# Substitutions in an antibody Fv against a DUF2007 domain protein

The binder covers a strand, the loop that follows it and a glutamate-rich helical stretch near the C-terminus of a DUF2007 domain-containing protein from an Acidimicrobiia bacterium. This surface is largely acidic, with an exposed phenylalanine to one side.

Target sequence: MSDDIVEIARYFNIIEGEVACAQLRAEGINAYLKTDNAGGVHPELNFTRGARLMVLAADEERATQIVEAE

Starting Fv: VH: EVQLVESGGGLVQPGGSLRLSCAASGFTLSDELMHWVRQAPGKGLEWVASILPLGGITYYADSVKGRFTISADTSKNTAYLQMNSLRAEDTAVYYCARRRDIHRGNPFNLAYWGQGTLVTVSS VL: DIQMTQSPSSLSASVGDRVTITCRASQSINRLLAWYQQKPGKAPKLLIYSATLLGSGVPSRFSGSRSGTDFTLTISSLQPEDFATYYCQQTYSDTITFGQGTKVEIK

The predicted pose of the binder on its target:
Amino acid sequence: MSDDIVEIARYFNIIEGEVACAQLRAEGINAYLKTDNAGGVHPELNFTRGARLMVLAADEERATQIVEAE
Amino acid sequence: EVQLVESGGGLVQPGGSLRLSCAASGFTLSDELMHWVRQAPGKGLEWVASILPLGGITYYADSVKGRFTISADTSKNTAYLQMNSLRAEDTAVYYCARRRDIHRGNPFNLAYWGQGTLVTVSS
Amino acid sequence: DIQMTQSPSSLSASVGDRVTITCRASQSINRLLAWYQQKPGKAPKLLIYSATLLGSGVPSRFSGSRSGTDFTLTISSLQPEDFATYYCQQTYSDTITFGQGTKVEIK
């Protein structure tokens, strides 16, 4: 199994990303949000810079079903 | 019921200006990333611009940057596309679009589209 | 910008045929790809998102798959209402890009 980390979703509202992360963790999936801090000038604006939902490659399909499927 | 209705299309001369409207209903515009996508007659889809009204975050395609301005009036639940310095290649049907209903979903999966408004740039 | 290259640009098929359309991304986009169906005079309809998930109300004869940067839309048994133009779209970056489209016509 690959230990690679992959992005399965992106959020411009950090609260949405945090909810998705919590949902995955409740299902036993290692998940975190990766923020684009390249411009890092205004940390208070992370809400609007986008957050990437990151999981292990092995969890990609299951994680996608949990957070994106209806 | 989510609905998007575009208006403001028409015939305009090269170098002219036009403002398109996208009236939204069935959801609150302020926290949704809204998109304009155009399609020239007989051609494919081309993304134009996007706005997140909360925070005033905007994105533009290179082909329109500096000429088009996307904006929103949350009190009217309406997004706008101000098109200046219009060219013949801007002739297209202009759609506004929004993501799927799942708030945790990728904002670029465009499930809701208006029926489009035609812009013709011709002498 | 991430370029999306579709093939073929058009195809002719009969009702009941298995139809396969491919889309190649110019760089890795993980699984962040959508497919749209568009009929003349209508707005596009979301068919597939996240490479493999069906949009709301989309029949199960539609499926999506992924191999690296190559993505495939398959219609397992073409129906009369499936004659349309199909577009892929990367959903990875905020500079949204579509493939050039694939027109599926009646043979």
């Amino acid at each position: 199994m690959s230990d690679d980390i992959v992005e399965i979703a992106r959020y411009f509202n950090i609260i949405e990303g945090e909810v998705a992360c919590a949902q995955l963790r409740a299902e036993g999936i290692n998940a975190y949000l990766k923020t684009d801090n390249a411009g890092g000038v205004h940390p208070e604006l992370n809400f609007t810079r986008g957050a990437r939902l990151m999981v292990l490659a092995a969890d990609e399909e299951r994680a996608t079903q949990i957070v994106e499927a209806e | 019921e989510v609905q998007l209705v575009e208006s403001g299309g028409g015939l305009v001369q090269p170098g002219g200006s036009l403002r398109l409207s996208c009236a939204a209903s069935g959801f609150t515009l302020s926290d949704e990333l809204m998109h304009w996508v155009r399609q020239a007659p007989g051609k494919g889809l081309e993304w134009v611009a996007s706005i997140l009204p909360l925070g005033g975050i905007t994105y533009y395609a290179d082909s329109v940057k500096g000429r088009f301005t996307i904006s929103a009036d949350t009190s009217k639940n309406t997004a706008y596309l101000q098109m200046n310095s219009l060219r013949a290649e801007d002739t297209a049907v202009y759609y506004c679009a929004r993501r799927r209903d799942i708030h945790r979903g990728n904002p670029f999966n465009l499930a809701y589209w208006g029926q489009g408004t035609l812009v013709t740039v011709s002498s | 910008d991430i370029q999306m290259t579709q093939s073929p640009s058009s195809l002719s098929a009969s009702v009941g045929d298995r139809v396969t359309i491919t889309c190649r991304a110019s760089q890795s986009i993980n699984r962040l790809l959508a497919w749209y169906q568009q009929k003349p005079g209508k707005a596009p309809k979301l068919l597939i998102y996240s490479a493999t998930l069906l949009g709301s109300g989309v029949p199960s004869r539609f499926s999506g798959s992924r191999s690296g940067t190559d993505f495939t839309l398959t219609i397992s048994s073409l129906q009369p209402e499936d004659f349309a133009t199909y577009y892929c779209q990367q959903t990875y970056s905020d500079t949204i890009t579509f493939g050039q489209g694939t027109k599926v016509e009646i043979k």

Every structure and binding outcome here comes from prediction, and nothing has been measured. Numbering is sequential along each chain. Binder residues are marked VH or VL, and unmarked residues belong to the target. The starting Fv is the first lead.

1. Carrying VH tyrosine 59 to glutamate, VH arginine 99 to phenylalanine, VL arginine 31 to lysine and VL tyrosine 92 to glutamine, the candidate is predicted to bind far worse than the current lead. No reliable pose emerges. In the lead, VH Tyr59 rests against Phe12, VH Arg99 pairs with Glu16, VL Arg31 pairs with Glu60 and Glu61, and the VL Tyr92 backbone bonds to Arg10. Losing a positive charge and adding a negative one probably suits this surface poorly.

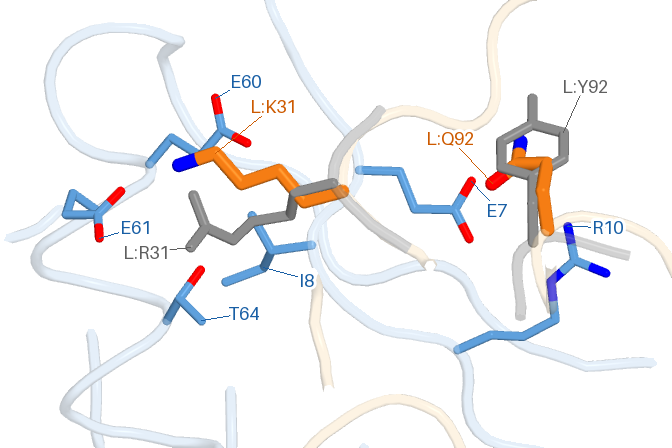
VL arginine 31 to lysine and tyrosine 92 to glutamine, overlaid on the lead's pose near Arg10, Glu60 and Glu61, with old side chains gray, new ones orange and target residues blue. The close-ups each come from a single predicted structure, whose polar contacts are dashed; the text goes by what most predictions agree on, which may be fewer bonds.

2. Changing VH leucine 33 to threonine, arginine 99 to aspartate, histidine 103 to serine and arginine 104 to phenylalanine makes predicted binding worse. The candidate's placement is uncertain. The original residues touch Phe12 (VH Leu33), Glu16 (VH Arg99 and VH His103), and Tyr11, Ala20 and Gln23 (VH Arg104). Charge reversal beside Glu16 is one plausible cause among several.

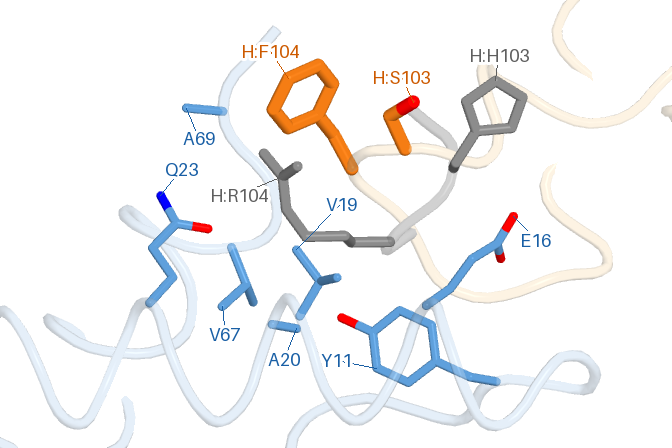
VH arginine 104 to phenylalanine and histidine 103 to serine, with Tyr11, Glu16, Ala20 and Gln23.

3. With VH arginine 100 to isoleucine, VH isoleucine 102 to valine, VH glycine 105 to serine and VL asparagine 30 to threonine, the predicted outlook is strongly negative. No dependable complex forms. In the lead, VH Arg100 makes salt bridges to Glu68 and Glu70, VH Ile102 lies against Glu70, and the other two only graze the target. Isoleucine cannot replace those charge pairs, which may explain the drop.

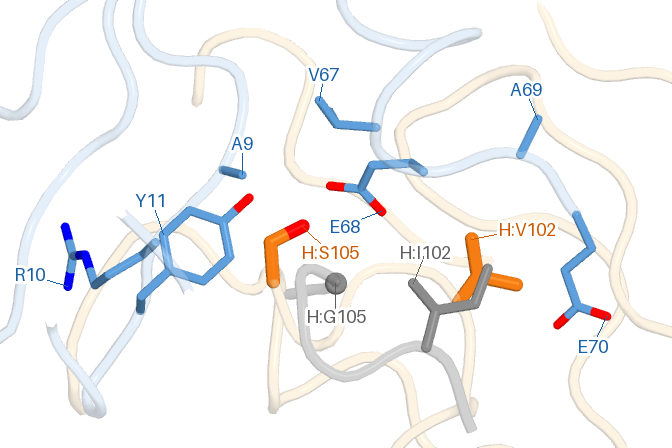
VH isoleucine 102 to valine and glycine 105 to serine, overlaid on the lead's pose near Arg10, Glu68 and Glu70.

4. Given VH leucine 33 to arginine, VH tyrosine 59 to aspartate, VL leucine 53 to threonine and VL tyrosine 92 to threonine, the binder is greatly impaired in modelled binding. Its pose is unresolved. Both VH substitutions put charges where nonpolar surface met Phe12, likely a poor trade. The VL substitutions shorten residues that touched Thr64 and Glu68 (VL Leu53) and Arg10 (VL Tyr92).

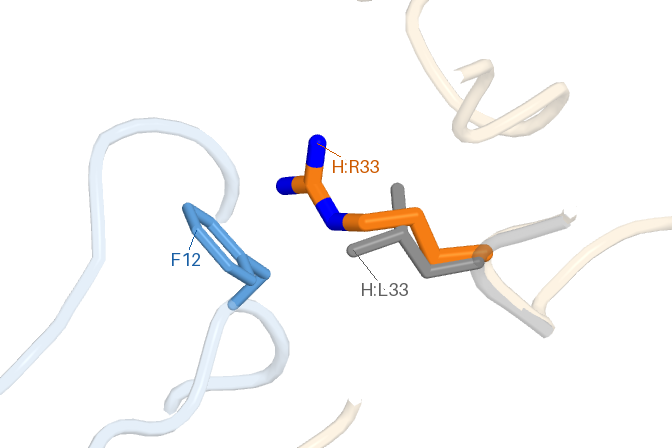
VH leucine 33 to arginine, overlaid on the lead's pose beside Phe12.

5. VL leucine 32 to phenylalanine is predicted to make the Fv bind better. This CDR-L1 leucine lies against Glu7 and Ile8, and the ring extends the contact to Ala9. A broad, flat side chain apparently covers the strand more fully, outweighing the loss of VH Leu54's contact with Phe47 and VH Arg100's salt bridge to Glu68. This candidate becomes the lead.

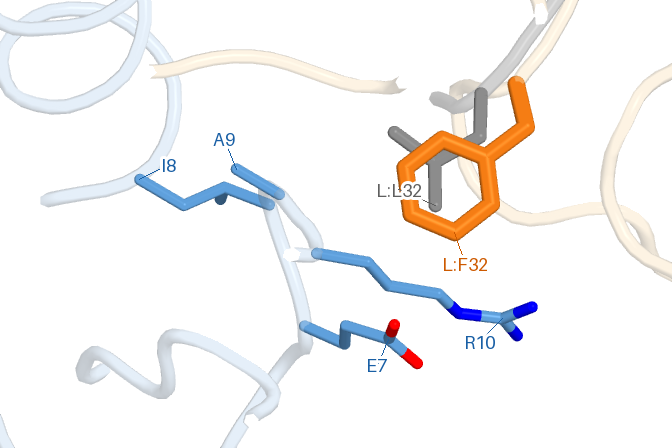
VL leucine 32 to phenylalanine, with Glu7, Ile8, Ala9 and Arg10.

6. For VL leucine 53 to glycine, the computed outlook is negative. The CDR-L2 leucine covers Glu68 and Ala69, whereas glycine makes no lasting contact, and VH Arg100 also loses its hydrogen bond to the Glu68 backbone. Nonpolar bulk seems useful at this end of the helix, and the leucine stays.

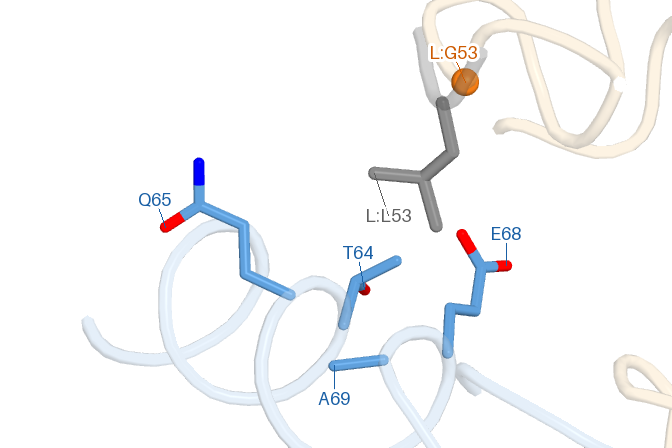
VL leucine 53 to glycine, with Thr64, Glu68 and Ala69.

7. Carrying VH histidine 103 to serine and VL threonine 52 to asparagine, the candidate has improved predicted binding. The histidine bonded to Glu16, while the smaller serine bonds to the backbone of Glu68 and Ala69. VL Asn52 turns a glancing contact with Glu61 into a hydrogen bond. VH Arg104 now pairs with Glu16, and VH Gly105 bonds backbone to backbone with Arg10. Either substitution could be responsible, and both enter the lead.

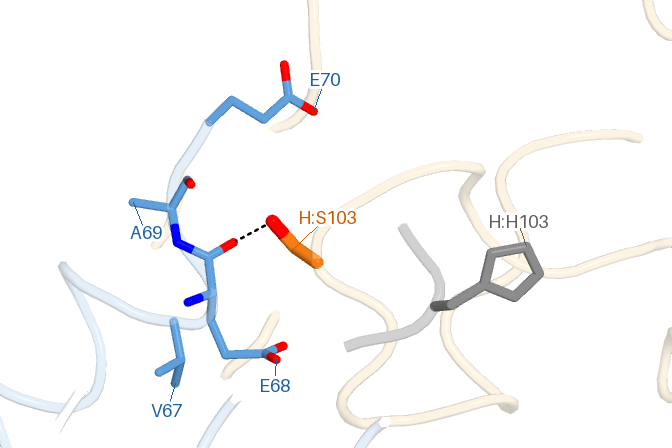
VH histidine 103 to serine, with the previous binder overlaid on the new pose near Glu68 and Ala69.

8. Together, VH leucine 54 to serine, glycine 55 to tyrosine, arginine 104 to lysine and proline 107 to leucine make the Fv bind better in the prediction. The pose shifts. VH Lys104 gives up the arginine's pairing with Glu16 to bond to the Val67 backbone and lie against Glu68. VH Leu107 keeps the proline's contact with Phe12 and adds Arg10. VH Asn106 gains a hydrogen bond to Glu68 and VL Asn30 one to Glu7, while VH Arg99 leaves Glu16 and VH Ser103 loses its bond to Glu68. VH positions 54 and 55 hold no contact before or after, so a reseated CDR-H3 is the likelier explanation. All four are carried forward.

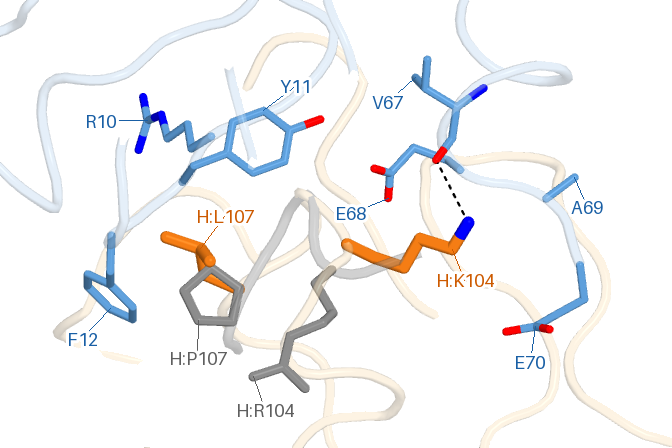
VH arginine 104 to lysine and proline 107 to leucine, with Arg10, Phe12, Val67 and Glu68.

9. With VH tyrosine 55 to threonine, VH lysine 104 to glutamate, VL arginine 31 to leucine and VL asparagine 52 to lysine, the modelled outlook is sharply negative. No trustworthy pose remains. The substitutions remove VL Arg31's salt bridges to Glu60 and Glu61, replace VL Asn52, which bonds to Glu61, and put an acid where VH Lys104 meets Glu68. Poorer charge matching is a reasonable inference.

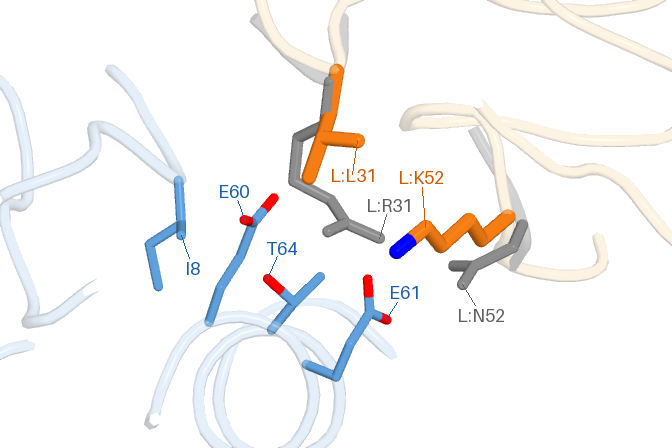
VL arginine 31 to leucine and asparagine 52 to lysine, overlaid on the lead's pose near Glu60 and Glu61.

10. Bearing VL isoleucine 96 to leucine, the binder is essentially unchanged in predicted binding. Neither of these similar side chains engages the target from this CDR-L3 position, and the lead stands.

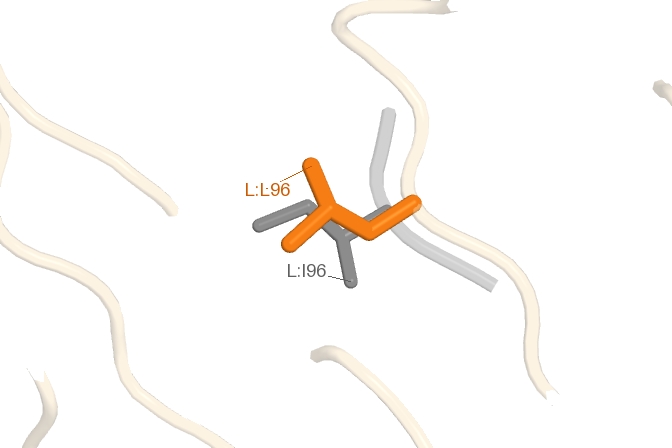
VL isoleucine 96 to leucine, with no target residue near enough to draw.

11. VH arginine 99 to serine with VL glycine 55 to leucine leaves computed binding about the same. VH Arg99 no longer reaches Glu16 in the current lead, which probably makes it dispensable, and VL Leu55 merely brushes Glu70. VH Arg100 regains its Glu68 salt bridge, but VH Lys104 loses its hold on Val67 and Glu68. Neither substitution is kept.

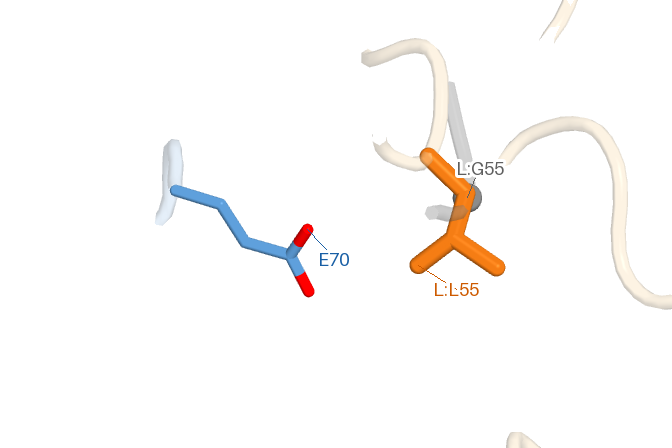
VL glycine 55 to leucine, beside Glu70.

12. For VH tyrosine 59 to leucine, VH leucine 107 to alanine, VL serine 50 to valine and VL tyrosine 92 to aspartate, the predicted outlook is strongly negative. VH position 59 trades Leu45 for Phe47, VL Val50 leans on Glu68, and VL Asp92 forms a salt bridge with Arg10 in place of the tyrosine's packing. However, VH Ala107 scarcely reaches Arg10 or Phe12, and VH Gly105 and VH Asn106 lose their backbone hydrogen bonds. The new charge pair apparently cannot make up for a loosened CDR-H3.

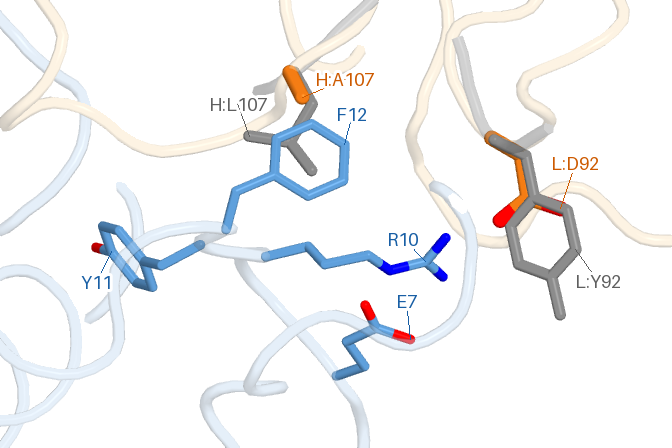
VL tyrosine 92 to aspartate and VH leucine 107 to alanine, with Arg10 and Phe12.

13. Carrying VL glycine 55 to leucine and threonine 95 to leucine, the candidate is predicted to bind much like the current lead. VL Leu55 again skims Glu70, and the VL Ser56 backbone gains a bond to it, while VL position 95 stays clear of the target. These peripheral changes seem to add little and are not retained.

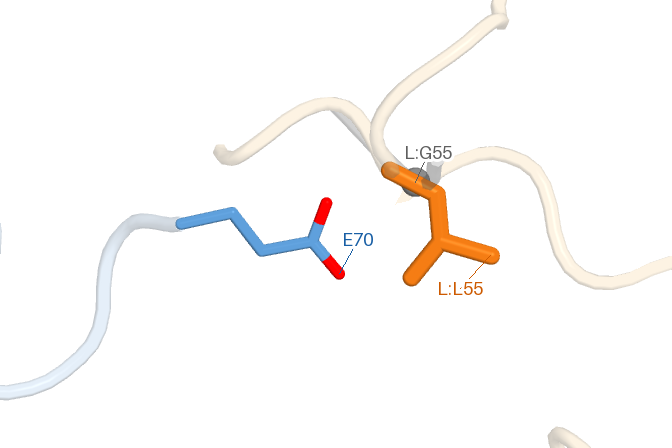
VL glycine 55 to leucine, next to Glu70.

14. VH glycine 105 to threonine with VL serine 93 to isoleucine makes modelled binding far worse. Both add contacts: VH Thr105 with Ala9, Val67 and Glu68, and VL Ile93 with Thr48. Yet the glycine's backbone bond to Arg10 disappears, as do VH Lys104's contacts and VH Asn106's bond to Glu68. A side chain here may keep the loop from lying close to the strand, although the VL substitution could also contribute.

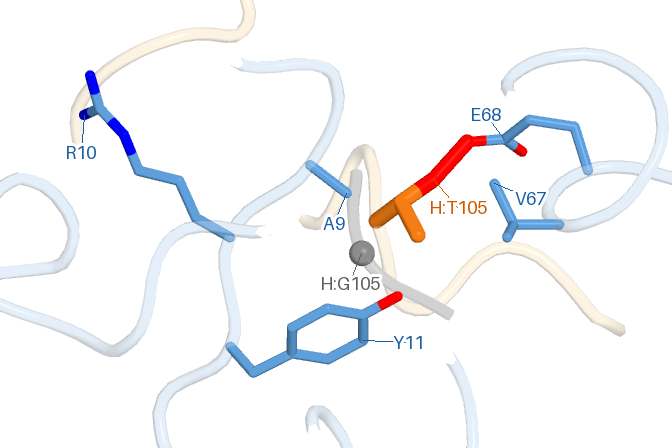
VH glycine 105 to threonine, with Ala9, Arg10, Val67 and Glu68.

15. For VH threonine 58 to isoleucine, the predicted outlook is neutral. Neither residue makes a stable target contact from CDR-H2, and VL Arg31's loss of contact with Ile8 has no evident cost. The lead is unchanged.

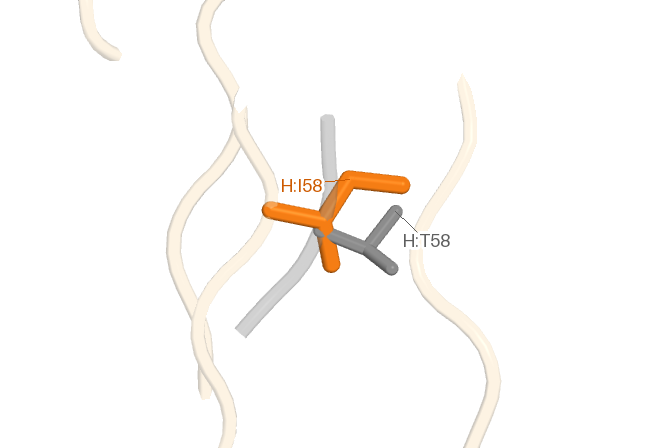
VH threonine 58 to isoleucine, with no target residue within drawing range.

16. With VH tyrosine 59 to asparagine, VH arginine 100 to valine, VH serine 103 to threonine and VL leucine 53 to glutamate, the binder is severely impaired in predicted binding. It finds no convincing pose. VH Ser103 is marginal in the lead, but VH Tyr59 touches Leu45, VH Arg100 pairs with Glu70, and VL Leu53 covers Thr64, Glu68 and Ala69. Removing that arginine while placing an acid near Glu68 probably hurts.

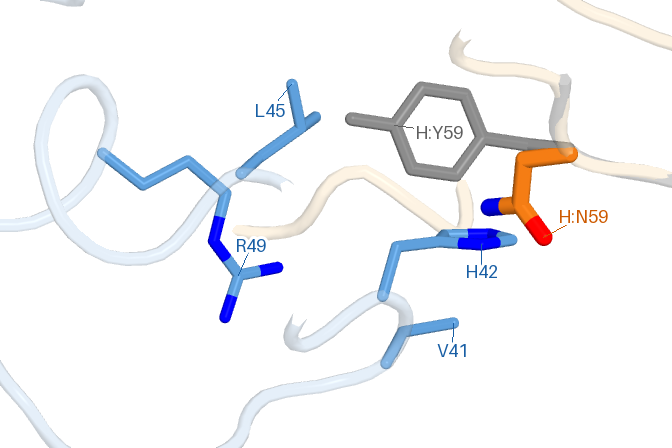
VH tyrosine 59 to asparagine, overlaid on the lead's pose near His42, Leu45 and Arg49.

The best design overall is candidate 8, which also carries the substitutions of candidates 5 and 7. It is predicted to bind far better than the starting Fv, with moderate confidence in its interface.

Final Fv: VH: EVQLVESGGGLVQPGGSLRLSCAASGFTLSDELMHWVRQAPGKGLEWVASILPSYGITYYADSVKGRFTISADTSKNTAYLQMNSLRAEDTAVYYCARRRDISKGNLFNLAYWGQGTLVTVSS VL: DIQMTQSPSSLSASVGDRVTITCRASQSINRFLAWYQQKPGKAPKLLIYSANLLGSGVPSRFSGSRSGTDFTLTISSLQPEDFATYYCQQTYSDTITFGQGTKVEIK

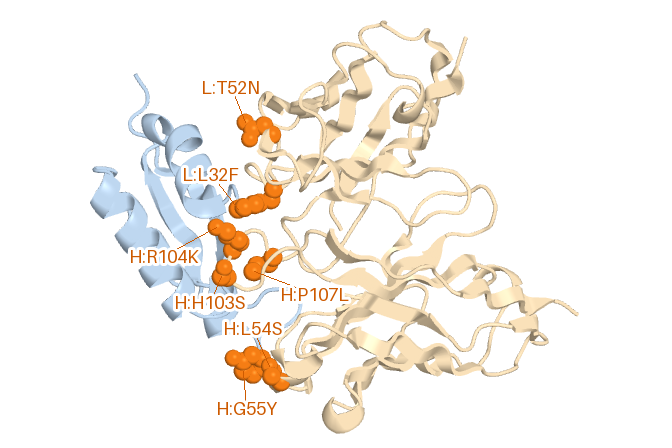
The final complex, with the target pale blue, the binder pale orange and side chains that differ from the start as orange spheres.

The predictions favor a binder that covers the Glu7 to Arg10 strand with aromatic rings, VL Phe32 and VL Tyr92, and meets Phe12 with the nonpolar VH Leu33, VH Leu107 and VH Phe108. VH Tyr59 adds contact with Leu45. Along the acidic helix and tail, they favor positive charges and hydrogen-bond donors: VL Arg31, VL Arg66 and VL Asn52 toward Glu60 and Glu61, and VH Arg100 and VH Lys104 toward Val67 through Glu70, with VL Leu53 supplying nonpolar cover. Glycine at VH 105 appears to let CDR-H3 bond through its backbone to Arg10 and Glu68.

The predictions argue against trimming VL Leu53, enlarging VH Gly105, removing engaged arginines or adding acidic residues at the interface. Only the first is tested alone, so the others remain inferences from combined substitutions.